# Designing a helical minibinder against FlaI

An arginine sits amid the largely nonpolar side chains of a helical surface on FlaI, the polar flagellar rod protein of Vibrio caribbeanicus, and a 77-residue minibinder lays its third helix across it. Every complex here is a prediction, and effects on binding are judged from those models rather than measured.

Target sequence: MHSTNDYRILIASLCDLDQLITSLLEQDEINVEEIVYQVDKREQILLCLTEIVRNYPEAVDQTQWEKAIERTHSICTLMSNRTSEFESLLRKVHHGKRSVQQYQKFL

Starting binder: NEEELEELLEQFLEAVENGDYREALEYYDAYVEMAPDKGSEKYALARFGASFVLMILLNEAKEEEEEEEEEEEEEEE

Modelled complex:
């Protein structure tokens, strides 16, 4: 088994999926079904990657891995900004947090 | 029910933003255990956020091992 070669293949696949997910999220109309499908595929790849990172850290290109982490965070932020259900949840949170603070002030 | 699912997701995302990653995983586990709609945008967001938490926790364990390099052979954490 060539853990370094497996890492290279998997991290490249992850990058390709992240680029695809980003492009899906940048469309005016978000195709939720496609995003869910790609996230499922991404998770399968990531499970293999995390096993390599845990068990064979010497096979990991640290710069590449850290870029993947940063990209994952950026996409998570983009996804949260684009989902209509998340936007509704954010409005509830902001309203609820203000209400709790205001209640304490008026109690 | 849906209100509990939304509350768990909110707590998960807040923990992630605060850097409380192990706490975030507890909220994520509870969220998934309540069987959210797997075809929803919220579930996809939760799964993506959990992947970020997993990746960053593994990276932190690796960095700690590199900084404490004194000929010990321990896996992450």

That arginine is the target's R42, which supports the binder's F48 and hydrogen-bonds to its S51. Each candidate is made from the current lead, initially the starting binder, and compared with it. Substitutions are always in the binder.

## The central pocket and its flanks

The first candidate combines A44->L and F48->Q. A44 grazes the target's I35, V36, V39 and M79, while F48 nestles among R42, T72, I75, C76 and M79. The result is a large predicted loss, with no reliable pose. Putting an amide in a mostly greasy pocket is a plausible cause, though leucine could also crowd position 44.

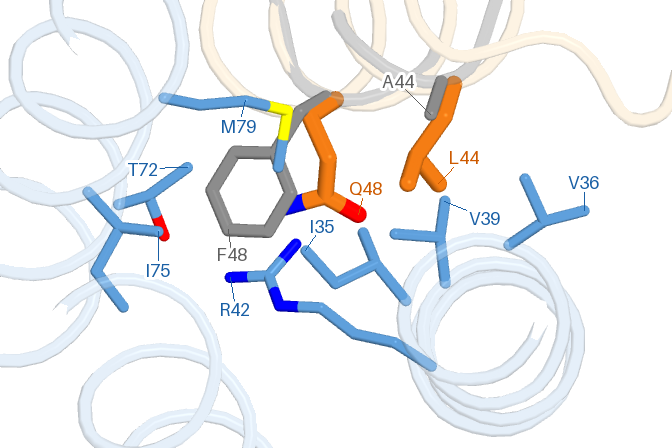
F48->Q and A44->L, laid onto the earlier pose near target V39, R42 and M79, with old side chains gray, new ones orange and target residues blue. Each close-up shows one of several predicted models, with close polar atoms joined by dashes; the discussion ignores those that don't recur across predictions.

Next come E10->D, away from the interface, and K62->A, replacing a lysine that rests on the target's P57 and hydrogen-bonds to Q62. The pair is predicted to diminish binding. Alanine reaches neither partner, which probably loosens this end of the helix.

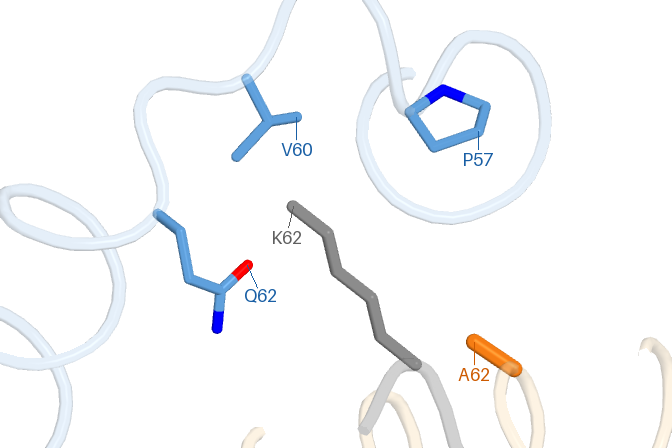
K62->A beside target P57, V60 and Q62.

L45->K replaces a leucine lying against the target's M79 and S80, and E75->R changes a tail residue with no stable contact. This is computed to be strongly unfavorable, and the binder finds no dependable placement. The likeliest explanation is the cost of burying a charge beside methionine.

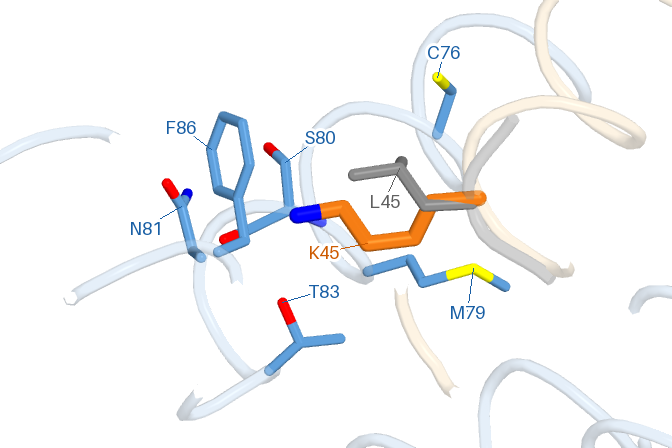
L45->K, laid onto the earlier pose near target C76, M79, S80 and T83.

## The outer patches

E41->D shortens a side chain touching the target's V32 and T83, while L58->K replaces one lying on T50, V53 and R54. Together they are expected to hurt. D41 keeps only V32, and K58 gives up V53 while bringing a positive charge close to R54. Either lost packing or repulsion could be responsible.

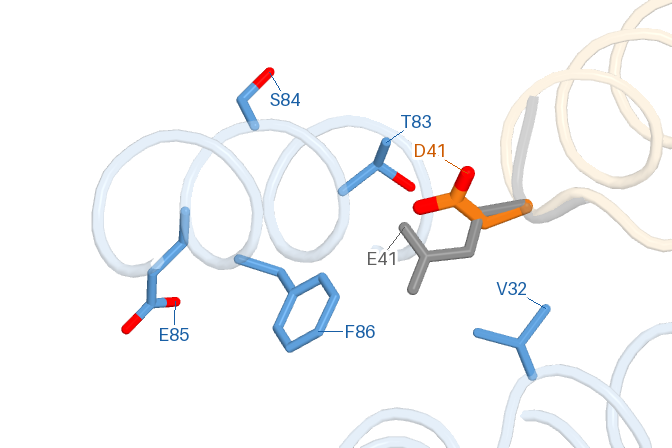
E41->D near target V32 and T83.

Another candidate takes that glutamate off V32 and T83 with E41->M, and adds I56->S, where isoleucine touches the target's I69. The predicted gain is large, and this becomes the current lead. M41 settles on V32 and I35, while S56 only brushes I69. The binder's L45 also picks up C76, and its F48 picks up I21. Methionine probably suits this nonpolar patch better than a carboxylate, though neither substitution is tested alone.

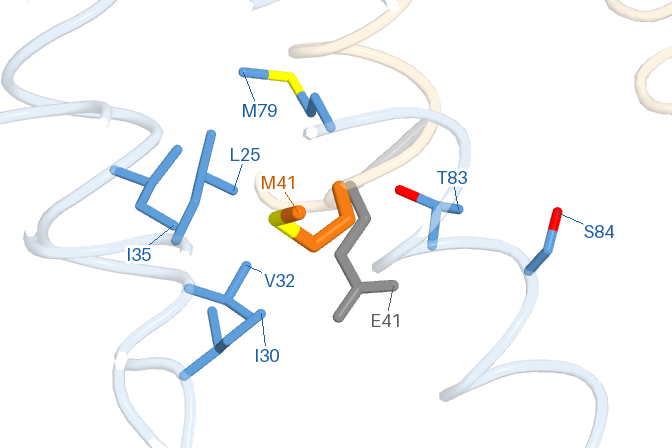
E41->M among target L25, I30, V32 and I35.

L45->V, F52->Y and L58->E then alter three packing residues: L45 on the target's C76, M79 and S80, F52 on I69, T72 and H73, and L58 on T50, V53 and R54. Predicted binding is essentially unchanged. V45 loses C76, Y52 keeps the same partners, and E58 trades V53 for a salt bridge to R54. The binder's S51 also loses its bond to R42, so gains and losses may cancel.

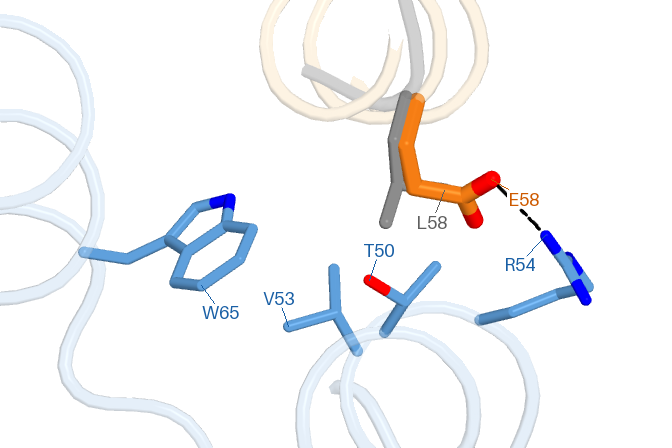
L58->E beside target T50, V53 and R54.

## Around the target's M79 and E87

The following candidate carries E17->K, K42->L and A44->F. In the current lead, E17 hydrogen-bonds to the target's H73, K42 touches T83 and forms a salt bridge with E87, and A44 skims V36, V39 and M79. The combination is predicted to diminish binding sharply. Both polar links disappear. F44 contacts I35, V36, V39, M79 and L90, but its binder neighbors M41, L45 and R47 each lose a partner, suggesting that the ring wedges the surfaces apart.

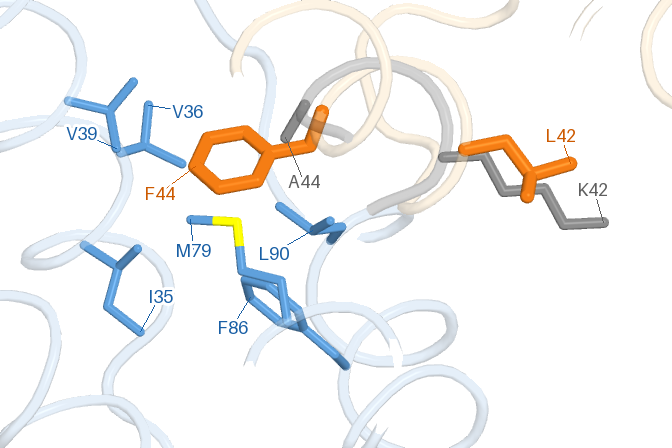
A44->F and K42->L, with the old binder laid onto the new pose, near target V36, V39, M79 and L90.

K42->H replaces the lysine on T83 and E87, and L45->I the leucine on C76, M79 and S80. The pair is computed to be neutral. H42 hydrogen-bonds to the target's E87 and the backbone of F106, apparently standing in for the salt bridge, while I45 exchanges C76 for T83.

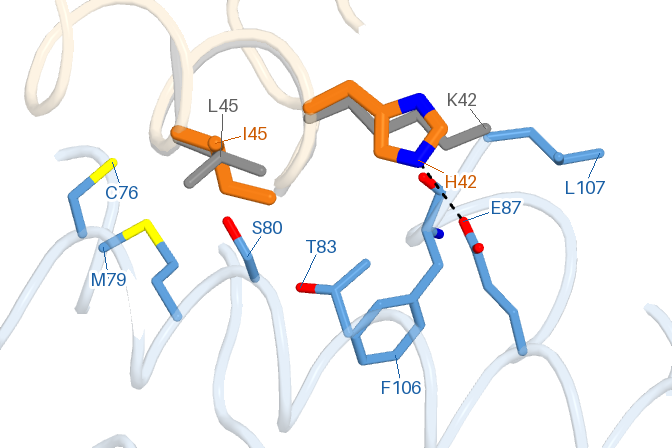
L45->I and K42->H near target M79, T83, E87 and F106.

K42->Q and L45->M revisit those same contacts, joined by N59->L, where asparagine hydrogen-bonds to the target's Q62 and touches I69. Here there is a predicted loss. Q42 hydrogen-bonds to E87, M45 holds M79 and S80, and L59 lies against Q62, E66 and I69. Leucine cannot replace the amide's hydrogen bond, a possible cost, and the binder's M55 also slips off T72.

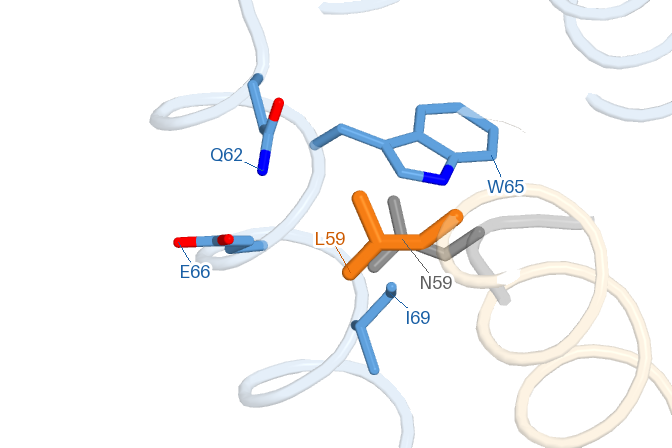
N59->L among target Q62, W65, E66 and I69.

L45->A trims the side chain on C76, M79 and S80, while R47->N removes an arginine that lies across the target's V39 and D40 and forms salt bridges with D40 and E43. This is expected to hurt. The pose shifts, A45 retains only M79, and N47 keeps V39 and a hydrogen bond to E43. Reduced packing and lost charge pairing probably both matter.

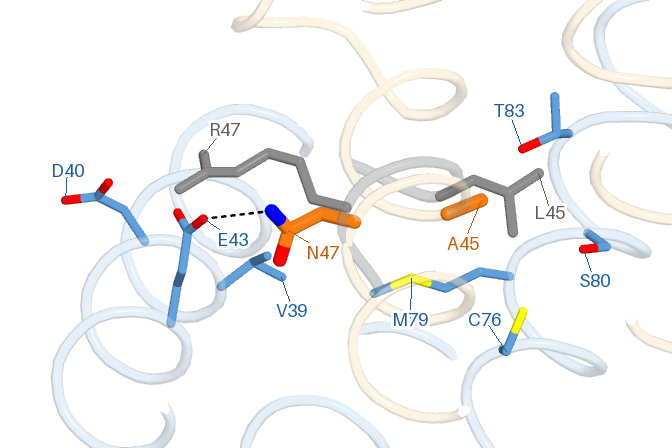
R47->N and L45->A near target D40, E43 and M79.

## Along the third helix

L45->I now accompanies F52->Y and L58->E, at the positions resting on the target's M79, H73 and R54 patches, respectively. No appreciable change in binding is predicted. I45 contacts M79 and T83, Y52 preserves the ring's packing, and E58 again pairs with R54 while the binder's S51 loses its hydrogen bond. An acid seems acceptable beside this arginine.

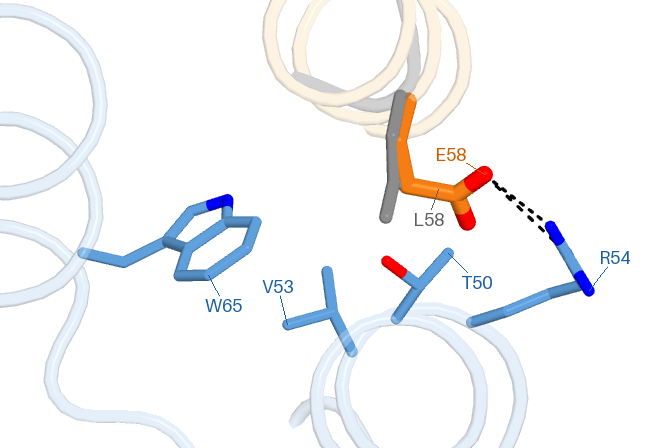
L58->E near target T50, R54 and W65.

Y21->F, at a second-helix position with no lasting target contact, is paired with L45->I over C76, M79 and S80. The computed effect is negligible. F21 stays out of the interface and I45 covers M79, S80 and T83, suggesting that leucine and isoleucine serve about equally.

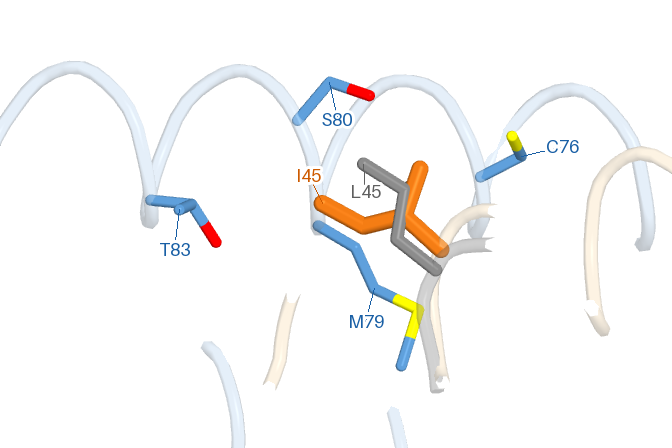
L45->I against target C76, M79, S80 and T83.

K38->L changes a loop residue grazing the target's V36, and F48->Y adds a hydroxyl to the ring enclosed by I21, V39, R42, T72, I75 and M79. These are expected neither to help nor to hurt. L38 remains marginal, while Y48 keeps the packing and hydrogen-bonds to D18 and R42. Those bonds may merely repay the cost of taking the hydroxyl out of water.

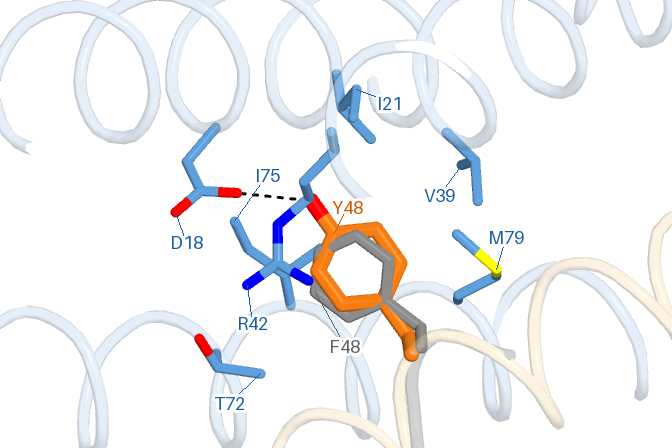
F48->Y among target D18, I21, R42 and M79.

L45->A, R47->A and F48->L shrink the side chains on the target's M79 patch, on its D40 and E43, and in its central pocket. The set is computed to be unfavorable. A45 touches only M79, A47 forms no salt bridges, and L48 gains C76 but loses I21 and T72. With so much removed, the loss cannot be assigned to one position.

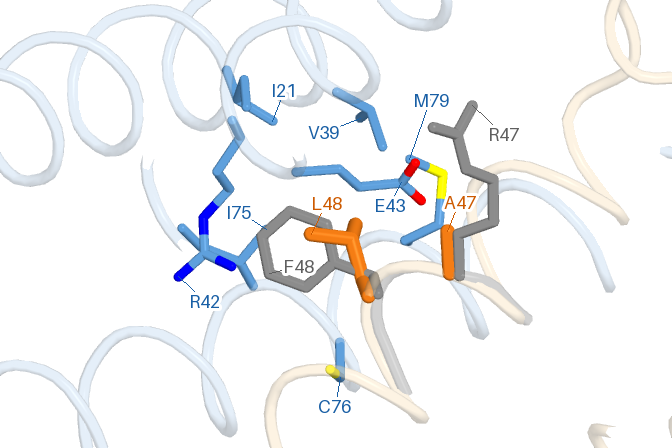
F48->L and R47->A near target I21, R42, E43 and M79.

F48->M replaces the pocket's ring again, this time with L58->D over the target's T50, V53 and R54. Binding is predicted to hold steady. M48 retains V39, R42, I75 and M79, while D58 keeps only R54, now with a salt bridge. A flexible nonpolar chain can apparently substitute for the ring, at least in this pairing.

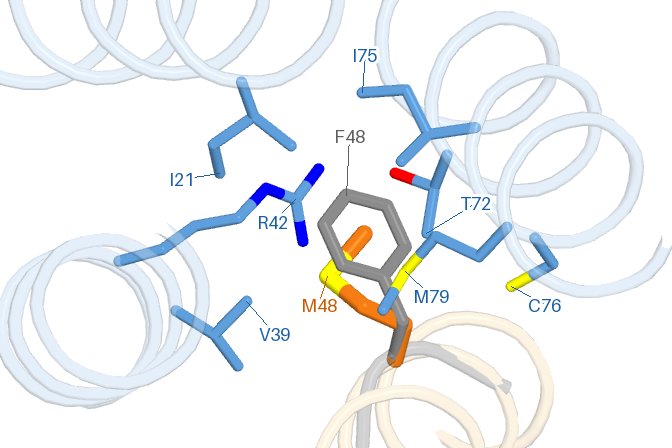
F48->M among target V39, R42, I75 and M79.

## The edges of the contact face

E6->N removes an acid near the target's E87, and G49->F adds a ring where glycine just brushes C76. The outcome is a predicted loss. The like-charge encounter disappears and F49 rests on C76, but the binder's E17 loses its bond to H73. The ring may be too bulky for this gap.

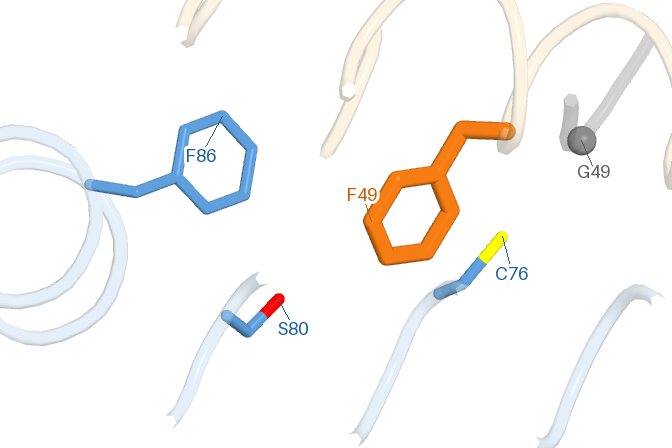
G49->F near target C76, S80 and F86.

A44->Q, L45->I and E65->R replace an alanine skimming the target's V36, V39 and M79, the leucine on C76, M79 and S80, and a glutamate with no regular partner. They are predicted to boost binding, and this candidate becomes the current lead. Q44 lies against V36 and M79, I45 reaches T83, and R65 hydrogen-bonds to the backbone of the target's R54. The binder's S51 loses its bond to R42, and its R47 no longer packs against D40, though that salt bridge survives. Since L45->I appears in several neutral candidates, Q44, R65 or both are the likelier contributors.

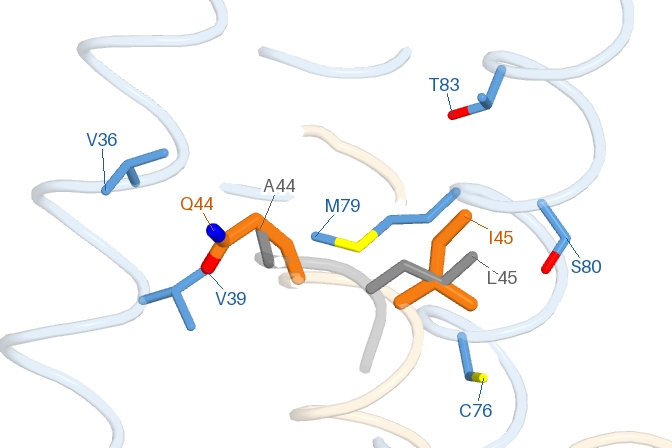
L45->I and A44->Q near target V36, M79 and T83.

## What the FlaI surface asks of a binder

That candidate is the best overall, carrying E41->M, A44->Q, L45->I, I56->S and E65->R. Its interface is modelled with confidence, and its predicted gain over the start is large.

Final binder: NEEELEELLEQFLEAVENGDYREALEYYDAYVEMAPDKGSMKYQIARFGASFVLMSLLNEAKEEREEEEEEEEEEEE

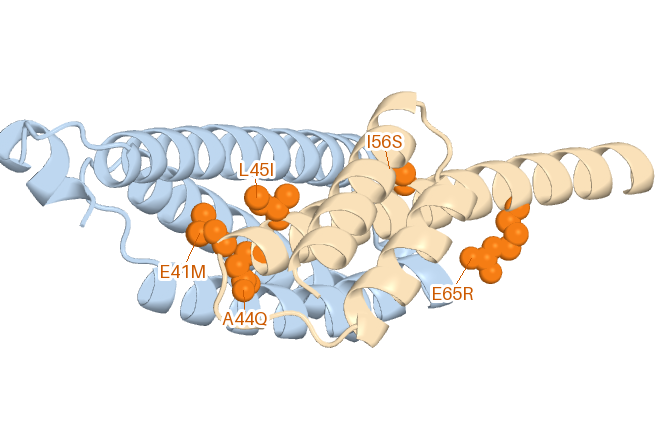
The final complex, with the target pale blue, the binder pale orange and side chains that differ from the start as orange spheres.

The predictions favor a nonpolar stripe along the binder's third helix: methionine at 41 against the target's V32 and I35, a branched aliphatic residue at 45 over M79, and phenylalanine, tyrosine or methionine at 48 in the pocket beside R42. An aromatic at 52 and the never-substituted M55 continue the stripe over the target's I69 and T72. Position 58 accepts leucine or an acid facing R54.

Around that stripe, the models favor keeping the binder's polar links: E17 to H73, lysine or histidine at 42 to E87, R47 to D40 and E43, and N59 and K62 to Q62. Glutamine at 44 and arginine at 65 are promising as part of a set.

The choices to avoid are leucine or phenylalanine at 44, lysine or alanine at 45, glutamine at 48, a ring at 49 and lysine at 58, along with shortening R47 or K62. Each appears only alongside other substitutions, so these are cautions drawn from predicted losses of whole combinations.